# Fitting a nanobody to an NYN domain

How do you grip a greasy patch of protein that has charges around its rim? A binder has to cover exposed leucines, valines and phenylalanines while also accommodating glutamates, an arginine and the polar backbone of a loop. That is the problem posed by this site on an NYN domain-containing protein from Tumebacillus.

The target sequence: MPRRVIHFQKGRSHEELWNALRDQFQQEYRLVSIDRKGIDSKPQEDAETVVHILEELQWPDAVLIAHGEDCRFARDLAMLAPQRVSALFLVDAPDDVTVQSTRHPFLHVTTADSGRQDPFVLENSALLPEVFHAFCTLRLRG

The starting nanobody: DVQLQASGGGSVQAGGSLRLSCVASQNVSDFDAVGWYRQVPGSQRERVALILFTVPDYAGSVEGRFTISRDNAKNSIYLQMNNLKPEDSAVYYCRANRYGSYWGQGTQVTVSS

Predicted structure:
Amino acid sequence: MPRRVIHFQKGRSHEELWNALRDQFQQEYRLVSIDRKGIDSKPQEDAETVVHILEELQWPDAVLIAHGEDCRFARDLAMLAPQRVSALFLVDAPDDVTVQSTRHPFLHVTTADSGRQDPFVLENSALLPEVFHAFCTLRLRG
Amino acid sequence: DVQLQASGGGSVQAGGSLRLSCVASQNVSDFDAVGWYRQVPGSQRERVALILFTVPDYAGSVEGRFTISRDNAKNSIYLQMNNLKPEDSAVYYCRANRYGSYWGQGTQVTVSS
Repeated sequence: MPRRVIHFQKGRSHEELWNALRDQFQQEYRLVSIDRKGIDSKPQEDAETVVHILEELQWPDAVLIAHGEDCRFARDLAMLAPQRVSALFLVDAPDDVTVQSTRHPFLHVTTADSGRQDPFVLENSALLPEVFHAFCTLRLRG
Repeated sequence: DVQLQASGGGSVQAGGSLRLSCVASQNVSDFDAVGWYRQVPGSQRERVALILFTVPDYAGSVEGRFTISRDNAKNSIYLQMNNLKPEDSAVYYCRANRYGSYWGQGTQVTVSS
């Protein structure tokens, strides 16, 4: 069964990057991108909206991918609807976005485009789909 | 507590090669990321190379000349440095990350003209 993945985006940022996940790892993932522009409400209402989307897809849960400020949205969803989140893959998250208390498997990736030095910096952000695949393979239950 | 021990530095003429080693006190496959950094006195540490899970990534200044690798059986991380240049002279540090960041003690690399 393909691994269920939700990518949160604002507009179409990073859409082409994550669509490459399908090209590189065909049939291993079902990826749905959710445009956060239409879900900029209170965190509880935003979580209910995503849960409804999961129900329409008939998905019990998903791995979450988010960039930048959208990482806060992913963390809030993991806190408010923990049974719907199987893991978090967070790119260039703000320093105050922490997810250890959610007890989900997670990875924080910092890219060179962020200008930050910590954690490990990924110089070539085009490698993100390969890193995501490695994370899922090596850290998540299969 | 994770301990990292870096070694393999030395003096070499430009165009030469060195191989740095970093031995970890636990299984290196348990880390999310491992890497090498370098520092010249008076400057910030700069990233040289890393492996994020199985994916290697390099600073532009060393790409094509340096190779990072991992040997899980020996709990070791390596940096093969070829075609060395005087600007590669620095103290090299290994680093590993999972639930926190761990640093090795440095090993000096000196490249003469």

Every structure and every gain or loss in binding here is a computational prediction, unchecked by experiment. Residues are numbered sequentially along each chain, without an antibody numbering scheme. Each design is made from the running best and compared with it.

## CDR2 against the target's helices and loop

What happens when the binder's Val55, in CDR2, is mutated to Arg? The design is a poorer predicted binder. Val55 nestles against the target's helical residues Leu127, Glu130 and Val131, whereas the arginine design cannot be placed reliably. A long, charged side chain may fit this largely nonpolar spot badly, even with a glutamate nearby.

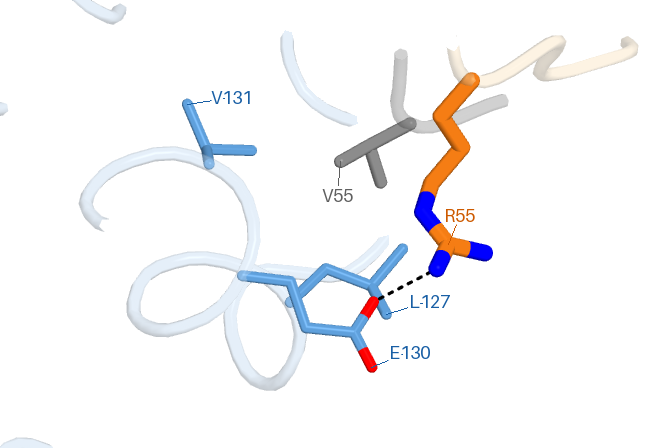
Val55 to Arg beside target Leu127, Glu130 and Val131, with the old side chain in gray, the new one in orange and the target's residues in blue. In every panel, a dashed line is a polar contact in that particular model; the discussion ignores those that don't recur across predictions.

How does Asp57 to Arg, further along CDR2, fare? It comes out far behind in the prediction. Asp57 rests against target Leu122, Glu123 and Leu127 and hydrogen bonds to the backbone of Glu123 and Asn124. The mutant's binding geometry is uncertain, but a carboxylate can accept hydrogen bonds from backbone NH groups and arginine's side chain cannot, which may explain the loss.

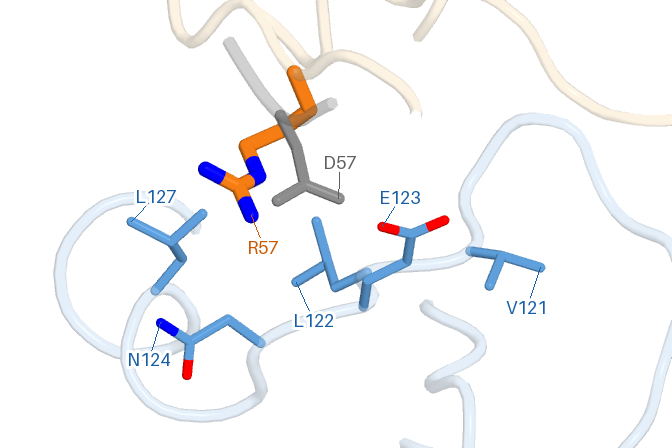
Asp57 to Arg, with target Leu122, Glu123, Asn124 and Leu127.

What about Phe53 to Trp in CDR2 together with Arg95 to Val in CDR3? This pair makes a much poorer predicted binder, so the starting nanobody remains the running best. Phe53 lies among target Leu107, Ala134, Phe135, Leu138 and Arg139, while Arg95 meets target Phe120. No dependable model of the new complex emerges. The larger ring may crowd its site, though either mutation could be responsible.

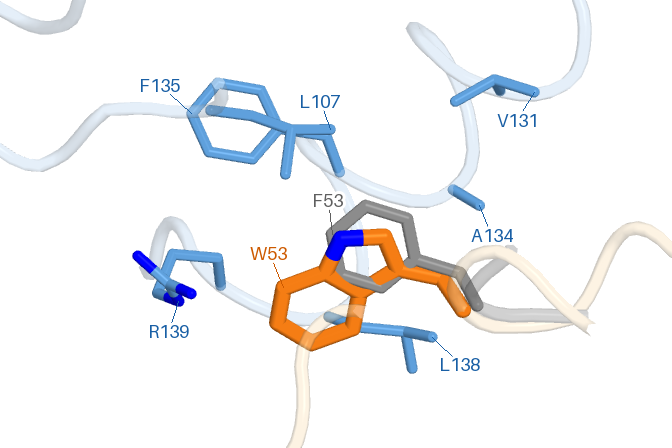
Phe53 to Trp among target Leu107, Ala134, Phe135, Leu138 and Arg139.

## CDR1 and its CDR2 neighbors

Does Gly35 to Thr in CDR1 change anything? The design comes out ahead in the prediction and becomes the running best. Glycine has no consistent contact with the target, while threonine grazes Pro119 and Phe120 in the target's loop. Elsewhere, binder Asp32, Arg95 and Tyr99 lose touch with target Leu107, Phe120 and Phe106, respectively. Threonine might fill a small gap or stiffen the backbone, but the contacts alone do not explain the gain.

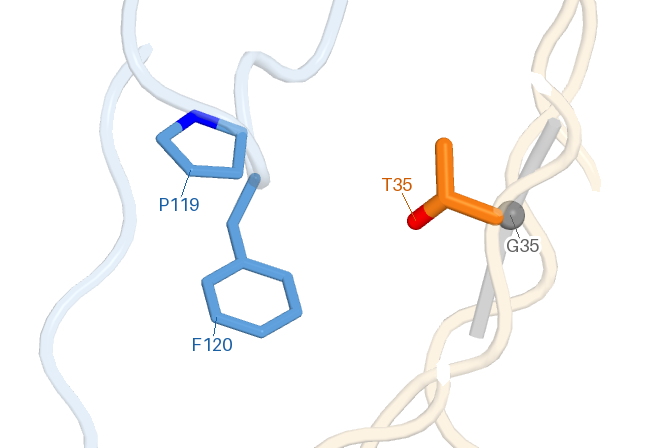
Gly35 to Thr next to target Pro119 and Phe120.

With Thr35 carried forward, what comes of Phe31 to Asp in CDR1 plus Val55 to Tyr? The prediction puts this design far behind. Phe31 hydrogen bonds to target Arg139 through its backbone, which aspartate could in principle also do, while tyrosine may be too bulky for valine's place against the target helix. Without a trustworthy structure or separate mutations, the cause stays open.

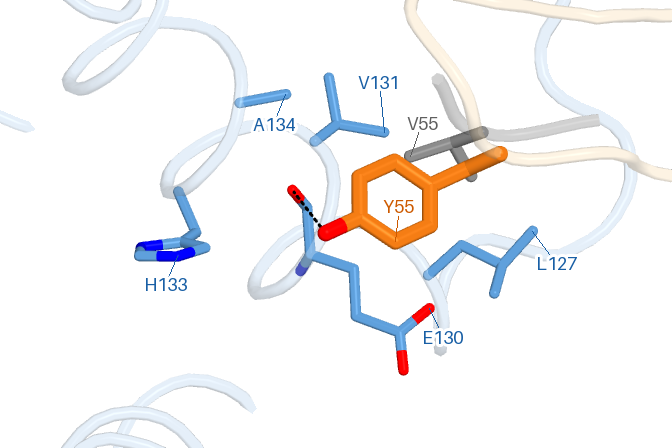
Val55 to Tyr near target Leu127, Glu130, Val131, His133 and Ala134.

And if CDR2 takes Leu52 to Ser and Val55 to Gln? The result is a far poorer predicted binder, with no well-defined placement. Both original side chains touch target Val131. Making them polar plausibly removes hydrophobic cover from the helix, although their effects cannot be separated.

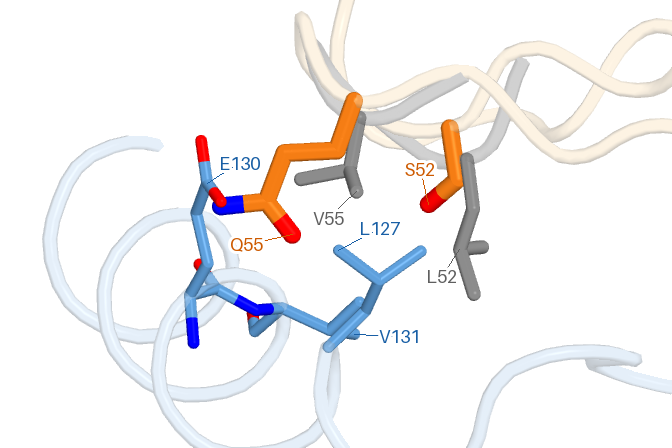
Leu52 to Ser and Val55 to Gln, overlaid on the earlier design's pose, with target Leu127, Glu130 and Val131.

Where does Asp32 to Glu in CDR1, combined with Asp57 to Ala, land? Far behind in the prediction. Asp32 forms a salt bridge with target Arg139, and Asp57 holds the target loop's backbone. The new contacts are unresolved. Glutamate keeps its charge whereas alanine cannot make side-chain hydrogen bonds, so position 57 is a reasonable but unproven suspect.

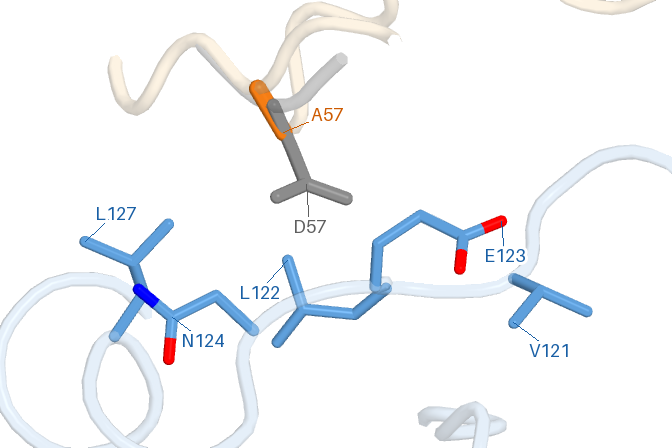
Asp57 to Ala beside target Val121 through Asn124 and Leu127.

## Along CDR2

What does Asp57 to Trp do on its own? It gives a poorer predicted binder. The hydrogen bonds to the target's backbone disappear, and tryptophan only brushes Glu123. Binder Phe53 picks up a contact with target Val131, apparently too little to compensate.

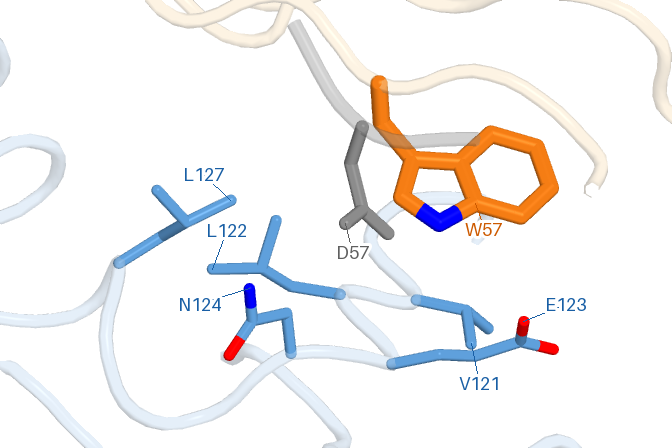
Asp57 to Trp, with target Leu122, Glu123, Asn124 and Leu127.

How about the adjacent mutation, Tyr58 to Asn? This design comes out far behind in the prediction. Tyr58 makes only glancing contact with target Glu123, and the mutant has no reliable bound model, so the contacts do not account for so large a drop. Perhaps the ring supports the nanobody's own structure.

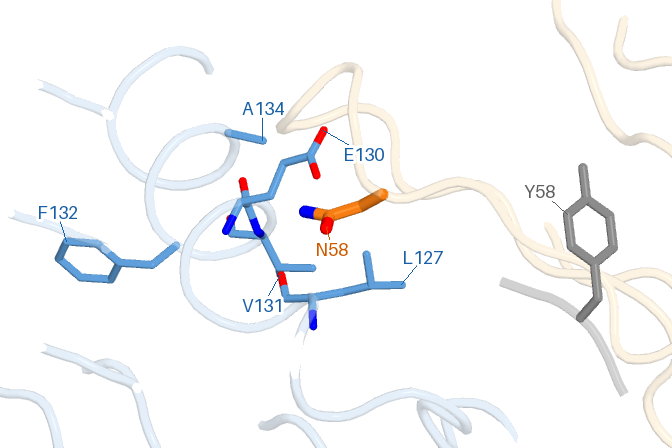
Tyr58 to Asn, overlaid on the earlier design's pose, with target Leu127, Glu130, Val131, Phe132 and Ala134.

What follows from Phe53 to Ser? A much poorer predicted binder. Phenylalanine reaches a nonpolar cluster that includes target Leu107, Ala134, Phe135 and Leu138. The serine design's position on the target is uncertain, but such a small, polar side chain probably leaves that cluster uncovered.

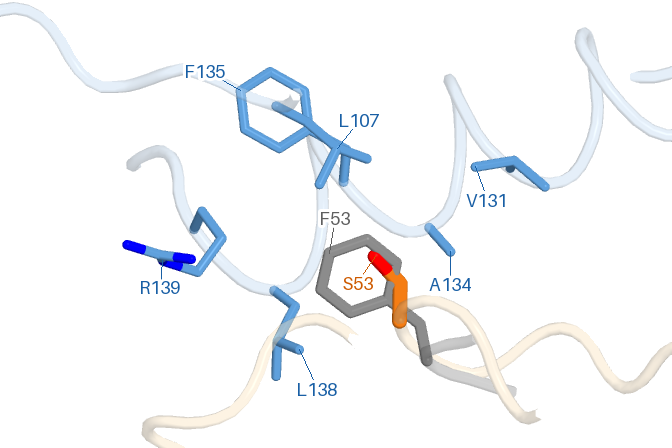
Phe53 to Ser among target Leu107, Ala134, Phe135 and Leu138.

## CDR3 and the surface around target Arg139

Does Asn97 to Trp in CDR3 shift the balance? The design comes out about level in the prediction and is not carried forward. Both side chains lie against target Phe120, and binder Thr35 now settles against that ring too. In the binder's framework, Arg47 trades a hydrogen bond to the backbone of target Val121 for one to that of Asp118, and gains contact with Pro119. The rearrangement seems to bring no net benefit.

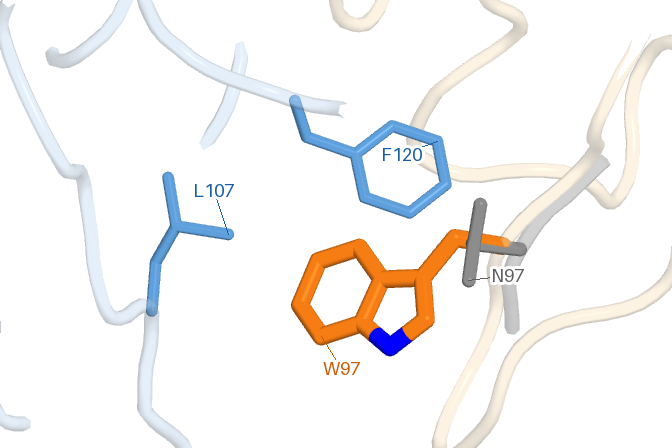
Asn97 to Trp beside target Leu107 and Phe120.

What happens with Phe53 to Leu in CDR2 and Tyr99 to His in CDR3? The design is a better predicted binder, and both mutations join the running best. Leucine keeps target Ala134 and Phe135 but gives up Leu107, Leu138 and Arg139. Meanwhile, binder Asp32 regains target Leu107, and binder Leu52 reaches target Val109. Neither residue at position 99 holds a steady contact in this comparison. A smaller hydrophobic residue at 53 may let its neighbors sit closer, but neither mutation can be credited alone.

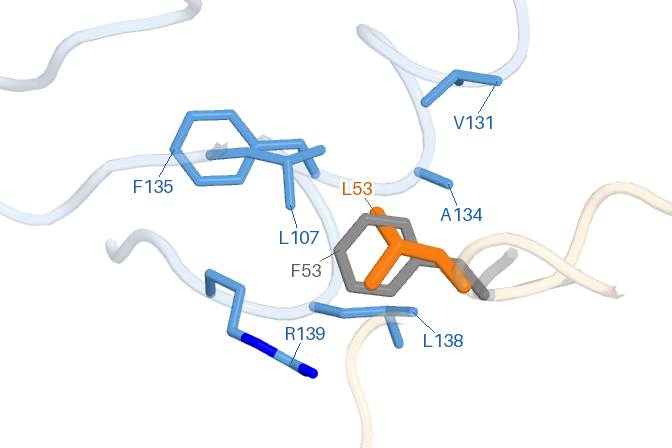
Phe53 to Leu, with target Leu107, Ala134, Phe135, Leu138 and Arg139.

How does Asp30 to Tyr in CDR1 compare? It comes out ahead in the prediction, making this the running best. Both residues hydrogen bond through their backbone to target Arg139, so the contacts offer no explanation. An effect on loop shape or local charge is possible.

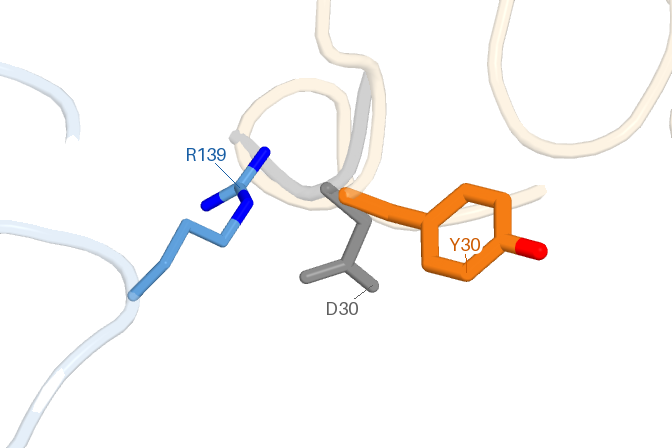
Asp30 to Tyr next to target Arg139.

## Where CDR2 meets the target loop

What does Asp57 to Arg do in this updated background? The design is again a far poorer predicted binder. Arginine forms a salt bridge with target Glu123 and still touches Leu127, but the hydrogen bonds to the backbone of Glu123 and Asn124 are gone. Binder Leu50 and Val55 also lose target Leu122 and Leu127, respectively, although binder Arg47 gains a hydrogen bond to the backbone of target Pro119. Pairing charges appears to be no substitute for aspartate's fit against the loop.

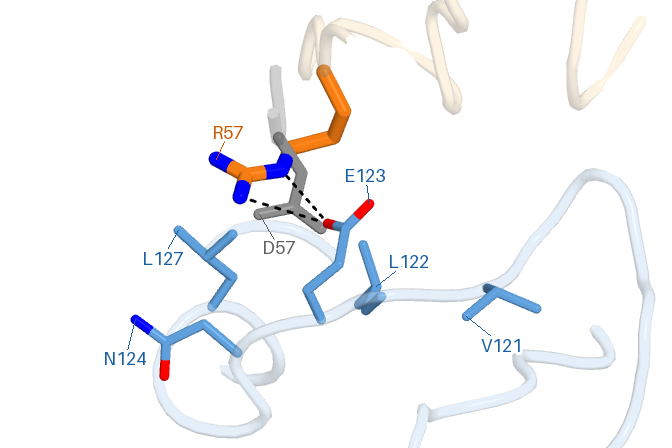
Asp57 to Arg alongside target Val121 through Asn124 and Leu127.

What if Leu53 to Phe is paired with Asp57 to Glu? The pair comes out behind in the prediction and is not kept. Phenylalanine recovers target Leu107, Leu138 and Arg139, and glutamate preserves aspartate's contacts, including the hydrogen bonds. The contacts therefore do not explain the decline. Either larger side chain might introduce strain.

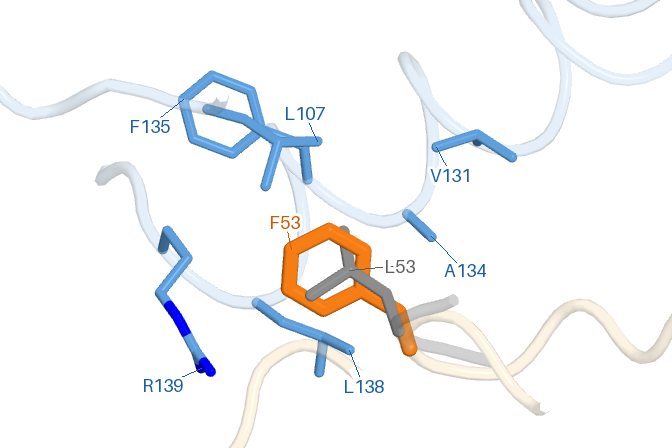
Leu53 to Phe among target Leu107, Ala134, Phe135, Leu138 and Arg139.

## The whole interface

The best design overall carries Asp30 to Tyr, Gly35 to Thr, Phe53 to Leu and Tyr99 to His. It is a far better predicted binder than the starting nanobody, and its interface is modelled with confidence.

Its sequence: DVQLQASGGGSVQAGGSLRLSCVASQNVSYFDAVTWYRQVPGSQRERVALILLTVPDYAGSVEGRFTISRDNAKNSIYLQMNNLKPEDSAVYYCRANRHGSYWGQGTQVTVSS

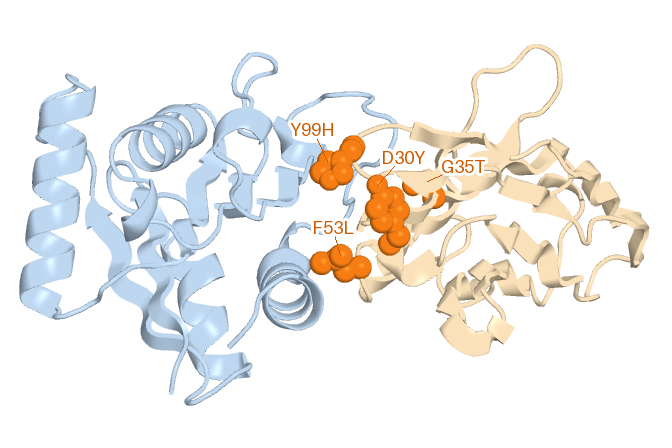
The final complex, with the target in pale blue, the binder in pale orange and the side chains that differ from the start as orange spheres.

The predictions favor a hydrophobic CDR2 face of moderate bulk, with Leu52, Leu53 and Val55 covering the target around Val131, Ala134 and Phe135. Beside it, they favor a short hydrogen bond acceptor, Asp57, against the backbone of target Glu123 and Asn124. In the modelled complex, the CDR1 backbone and Asp32 hold target Arg139, framework Arg47 pairs with target Glu123, and binder Ala33, Leu50 and Asn97 gather around target Phe120.

Threonine at binder position 35 and tyrosines at 30 and 58 are also favored, for less obvious reasons. His99 touches target Phe106 in the final model, but its own contribution is unknown. The predictions argue against serine at 53, arginine at 55, asparagine at 58, and arginine or tryptophan at 57. Tryptophan at 53, tyrosine or glutamine at 55, serine at 52 and alanine at 57 also look risky, though that evidence comes only from paired mutations.